# Fitting a minibinder to a response regulator

The surface we are covering is a stretch of helix, with neighbouring loops and the edge of another helix, where hydrophobic side chains lie among charged ones. It belongs to a two-component system response regulator from Spirochaetia.

Here is the target: MHQILIVEDDRINSLVLQRFLDSDYSFDVAYSGHQALEYLERKKYDLVLMDINLGDPSLDGVEVLRRYQKTAKNQNTPSIAVTAYAMMGDREKLLAHGFLEYLTKPVDREVLRQNMERILSNPPH

And here is our starting binder, 65 residues long: DDDDDDEKIIRLMEERLQKGEVNKEELRQYKKILRYMIVEAIKKNSPKSKILKEKLKKFLKKLKQ

This is the structural model for those sequences.
């Protein structure tokens, strides 16, 4: 069973994502960038679902990705960006930072699961 | 279970709305989440999910005002 890390500081959004993963995935939930980095230091994940805005401008989802990619345990772990904003160029910027995919809130269950299945079945590198 | 998670989501939405902590963009997202939950409750069609469905519909109608 694939190991997923959900990184989302909003409790409602976090519960919605957990509901969408249901029993098909094993997952841990981080409610802050700091908690996410603690999990990523201790455990290997197959995929990260990363909210970009984590309520701390000094440690957003981009910075969390940058930091965990320097760890031995999760340096190649793919991340899907999940964000409330879809401005021109946001997708290209997030992909350039190393996110494998970009999803806007509210997340569509089938779109999320299709992207997860694609990435987990054909991991990068 | 799934029903417990849905009730937690509703309770949290209600708490934030009562506190005035919900902006227009967040409200729009709540409406979309509630519509999804209503569709899922209809599909489940259990005695408990029928009660949840009516609660969700009433809550969504309140948000559209």
């Amino acid at each position: 069973m694939h190991q997923i890390l959900i990184v989302e500081d909003d409790r409602i959004n976090s519960l919605v994502l957990q509901r969408f993963l249901d029993s098909d995935y094993s997952f841990d939930v981080a409610y802050s960038g700091h908690q996410a980095l603690e999990y990523l230091e201790r455990k290997k994940y197959d995929l990260v679902l990363m909210d970009i805005n984590l309520g701390d401008p000094s440690l957003d989802g981009v910075e969390v990705l940058r930091r965990y990619q320097k760890t031995a345990k999760n340096q190649n772990t793919p991340s899907i960006a999940v964000t409330a904003y879809a401005m021109m160029g946001d997708r290209e910027k997030l992909l350039a930072h190393g996110f494998l995919e970009y999803l806007t809130k509210p997340v569509d269950r089938e779109v999320l699961r299709q992207n997860m299945e694609r990435i987990l079945s054909n991991p990068p590198h | 279970d799934d029903d417990d998670d849905d009730e937690k989501i509703i309770r949290l939405m209600e708490e934030r709305l009562q506190k005035g902590e919900v902006n227009k963009e967040e409200l729009r997202q709540y409406k979309k989440i509630l519509r999804y939950m209503i569709v899922e409750a209809i599909k489940k069609n259990s005695p408990k999910s029928k009660i949840l469905k009516e609660k969700l519909k009433k809550f969504l109608k309140k948000l559209k005002q």

Every structure here is modelled, and every verdict on binding is a prediction from that model, not a measurement.

The binder's first helix lies along target I12, L15 and V16, with salt bridges to target D10 and R19 at either end. Its second helix reaches target F20, P106 and R109. All substitutions are in the binder.

## The first helix and the outskirts of the site

We begin with D2I + D6E, which ranks about the same as the start. Isoleucine at position 2 still leans on target R19, giving up both a salt bridge to it and an unfavorable approach to target D22. Those effects may cancel, while position 6 keeps its own bridge to that arginine.

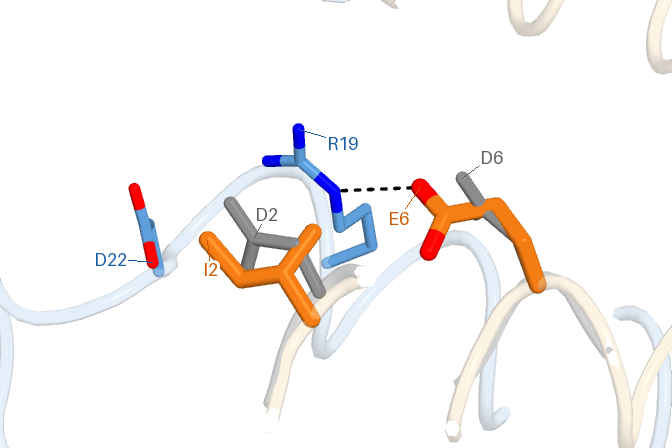
D2I + D6E beside target R19 and D22, with old side chains gray, new ones orange and target residues blue. These views use one predicted model apiece and draw its polar contacts as dashes; the discussion ignores those that don't recur across predictions.

L12F + M13E + E40K is predicted to bind worse. Originally, binder L12 and M13 both rest on target I12, and binder E40 grazes target R19. The mutant cannot be placed reliably, but extra bulk and charge around that isoleucine, or lysine near that arginine, could be responsible.

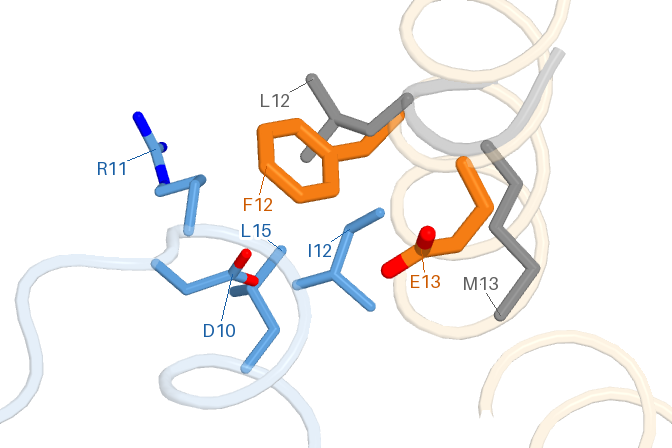
L12F + M13E laid onto the earlier pose, near target R11, I12 and L15.

With D2H + I9K + L12P, the design ranks worse, and its position is uncertain. Lysine puts charge where binder I9 covers target L15 and V16, proline tends to break helices, and histidine removes an acidic partner of target R19. Any of these might hurt.

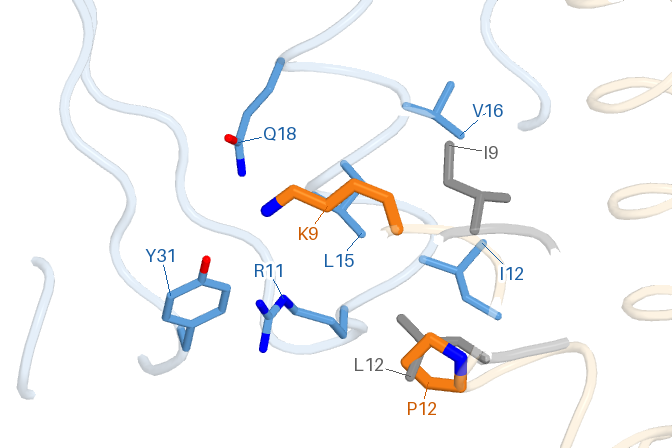
I9K + L12P on the earlier pose, with target R11, I12, L15 and V16.

K44E, in the second helix, is predicted to be harmless. Neither side chain touches the target consistently, which probably explains why reversing the charge matters so little.

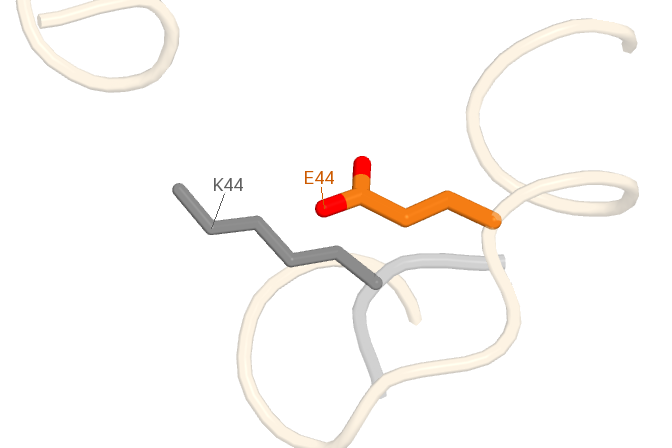
K44E, with no target residue near enough to draw.

K44S + K64F leaves the ranking essentially unchanged. These positions, in the second and third helices, make no lasting target contact before or after, so we keep the starting design.

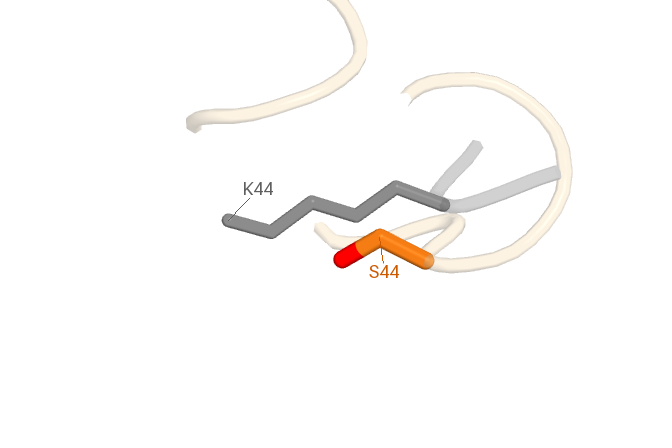
K44S, with no target residue within drawing range.

Next, I9R + L12D is predicted to be harmful. Binder I9 and L12 normally lie against the target helix, between its R11 and V16. No dependable arrangement emerges for the mutant, plausibly because charged groups are costly to bury against hydrophobic side chains.

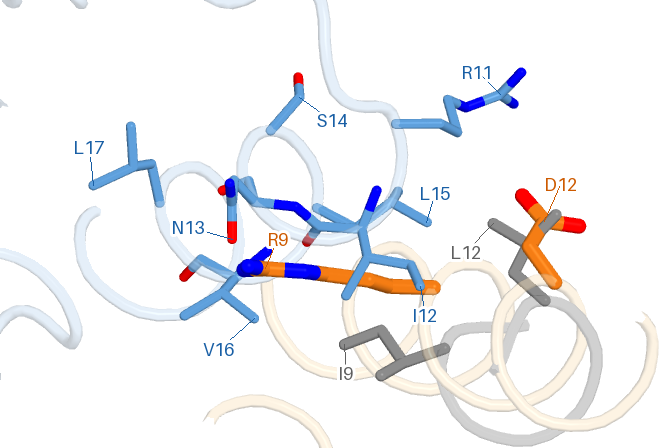
I9R + L12D overlaid on the earlier pose, along target R11 through L17.

## Around target D10 and I12

L12M + R16F + Y36L ranks worse. It alters the side chain against target R11 and I12, removes the charge that pairs with target D10, and takes away the ring against target F20 and R109. The modelled placement is unreliable, and we cannot separate these effects.

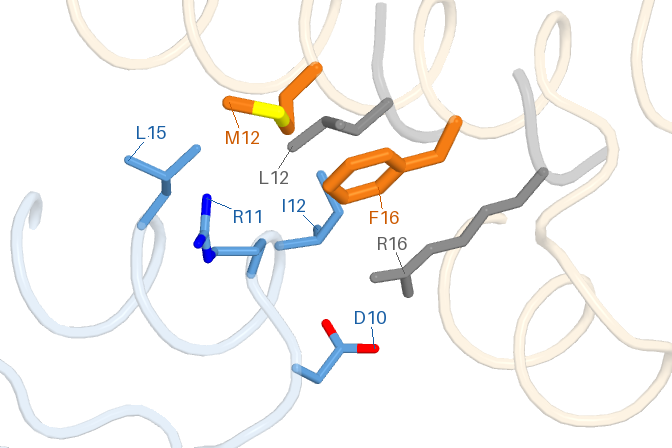
L12M + R16F with target D10, R11, I12 and L15.

R16L + E40D comes out about level with the start. Leucine loses the bridge to target D10 but still touches target I12, while the new aspartate forms a bridge to target R19. Packing against that arginine also shifts from binder D2 to D5. Gains may offset losses here, and neither substitution is kept.

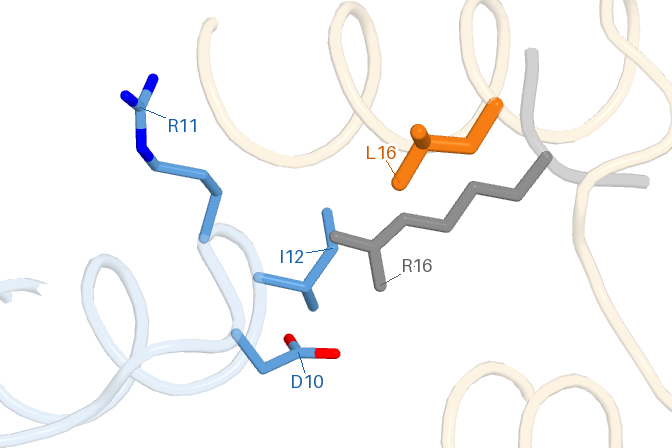
R16L next to target D10, R11 and I12.

Y30W, in the second helix, ranks better and becomes the best design so far. Both rings sit against target I12, so the partner is unchanged. Tryptophan's broader face probably covers that hydrophobic side chain more fully.

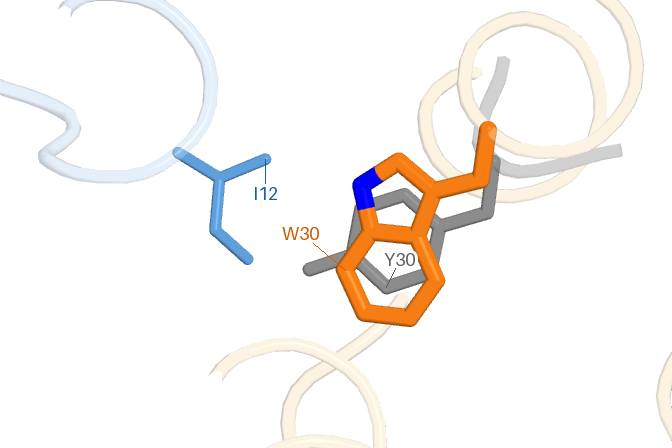
Y30W beside target I12.

On that background, D6E + R16K + K32R is predicted to bind worse. The bridges to target R19 and D10 survive, but position 16 stops touching target I12. Position 32 stays against target P106 while losing the bridge to target D108 that it makes in the Y30W design. Side-chain shape seems to matter even when charge is conserved.

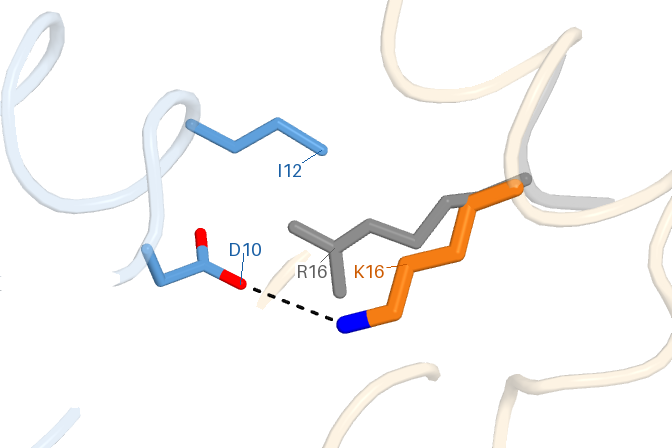
R16K with target D10 and I12.

R16Y alone ranks far worse than the best design so far. Arginine pairs with target D10 and lies against target I12, whereas the tyrosine mutant has no trustworthy placement. Because leucine is tolerated here alongside E40D, lost charge may be only part of the story: a rigid ring may also fit poorly.

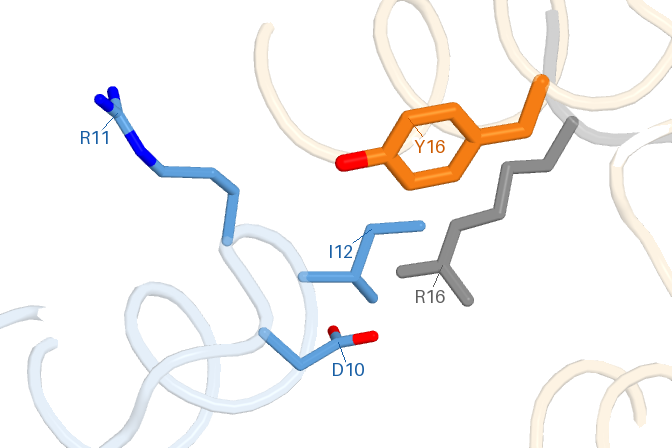
R16Y near target D10, R11 and I12.

For D2S + M13L, predicted binding is far worse, and the model cannot settle the binder in place. Serine removes a charge facing target R19, and branched leucine replaces flexible methionine against target I12. The earlier tolerance of D2I + D6E casts suspicion on M13L, though nothing isolates it.

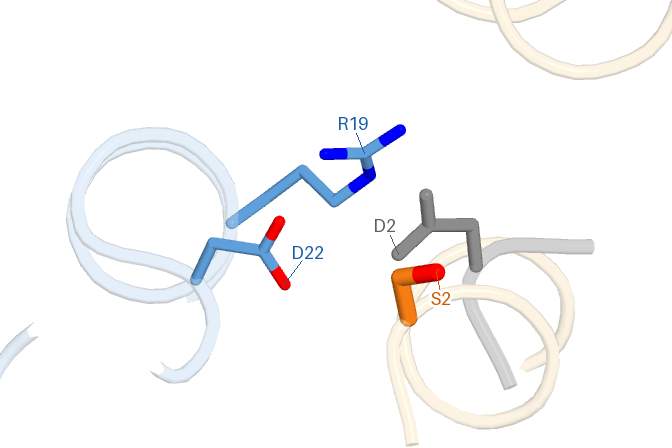
D2S beside target R19 and D22.

E26A + W30S is predicted to be very harmful. Removing binder E26 should ease repulsion from target D10, but serine cannot cover target I12 as tryptophan does. Lost packing is the likelier cause, although we have no reliable geometry to check.

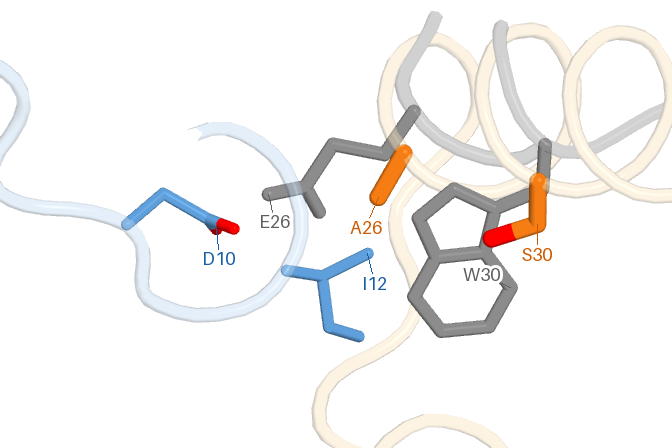
E26A + W30S with target D10 and I12.

## Along target L15, V16, R19 and F20

D2E + I9V + I33M ranks worse. Glutamate keeps the bridge to target R19 and stays near target D22, but no longer nestles against the arginine. Positions 9 and 33 still meet target L15 and V16, respectively. A looser fit is possible, but the contacts single out no cause.

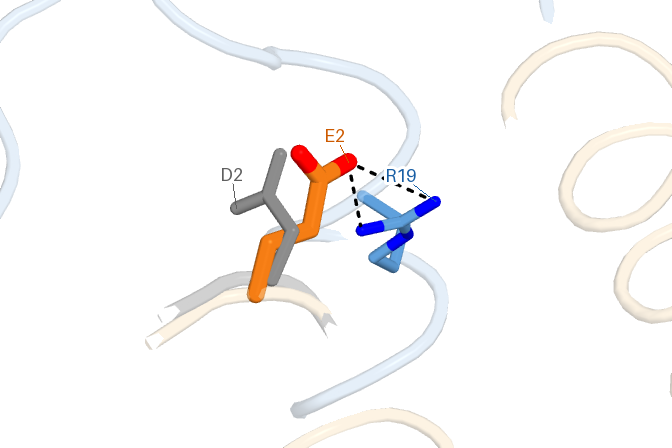
D2E at target R19, with the old binder laid onto the new pose.

R11N + M37L is predicted to be helpful, and both substitutions join Y30W in the best design so far. Binder position 11 has no regular target partner either way, and the new leucine only brushes target R19. The contacts do not really explain this gain.

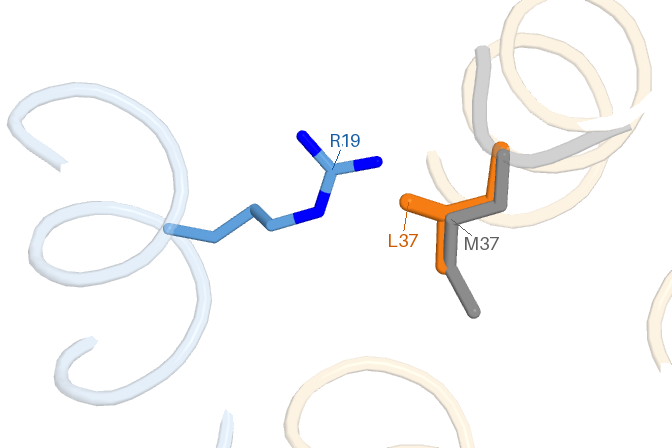
M37L near target R19.

Adding D2P + D5I + Y36F makes the design rank far better, and all three are kept. Proline stays against target R19, shedding both the salt bridge and the like charge near target D22. Where binder D5 only skims target R19, isoleucine settles against it and target L15, although binder K8 loses contact with that leucine.

In the second helix, phenylalanine meets target F20 and R109 just as tyrosine does, without the hydroxyl. Together, the substitutions probably offer a better nonpolar match to this end of the site, including the hydrocarbon stems of its arginines, but we cannot credit any one alone.

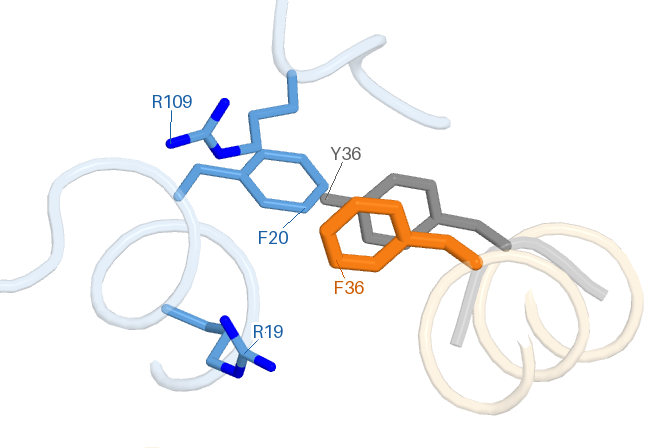
Y36F among target R19, F20 and R109.

## The interface as a whole

That mutant is the overall best. It carries D2P + D5I + R11N + Y30W + Y36F + M37L, ranks far better than the start, and has a confidently predicted interface.

Its sequence is: DPDDIDEKIINLMEERLQKGEVNKEELRQWKKILRFLIVEAIKKNSPKSKILKEKLKKFLKKLKQ

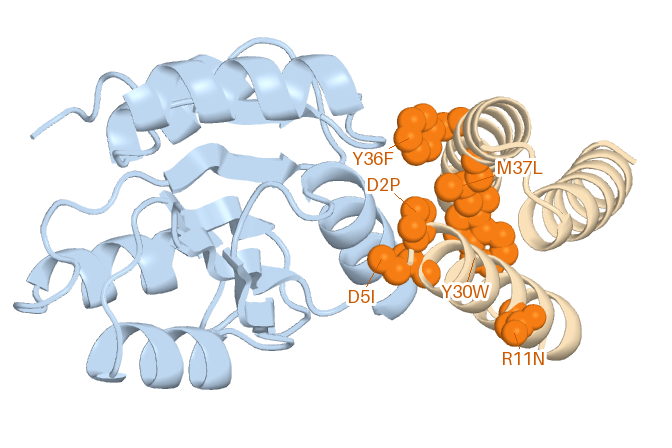
The final complex, with the target pale blue, the binder pale orange and side chains that differ from the start as orange spheres.

So what does this target want? The predictions favor a hydrophobic centre, with binder L12, M13 and a large ring, W30, around target I12, and binder I9 and I33 over the target's L15 and V16 patch. They also favor, as a group, nonpolar P2, I5 and F36 on the binder, extending that cover toward target R19 and F20.

Charge suits the edges, where binder R16 pairs with target D10 and binder D6 with target R19. Judging mostly from combined substitutions, the predictions argue against charge at binder positions 9, 12 and 13, proline in the middle of the first helix, an aromatic ring at position 16, and a small polar side chain at position 30.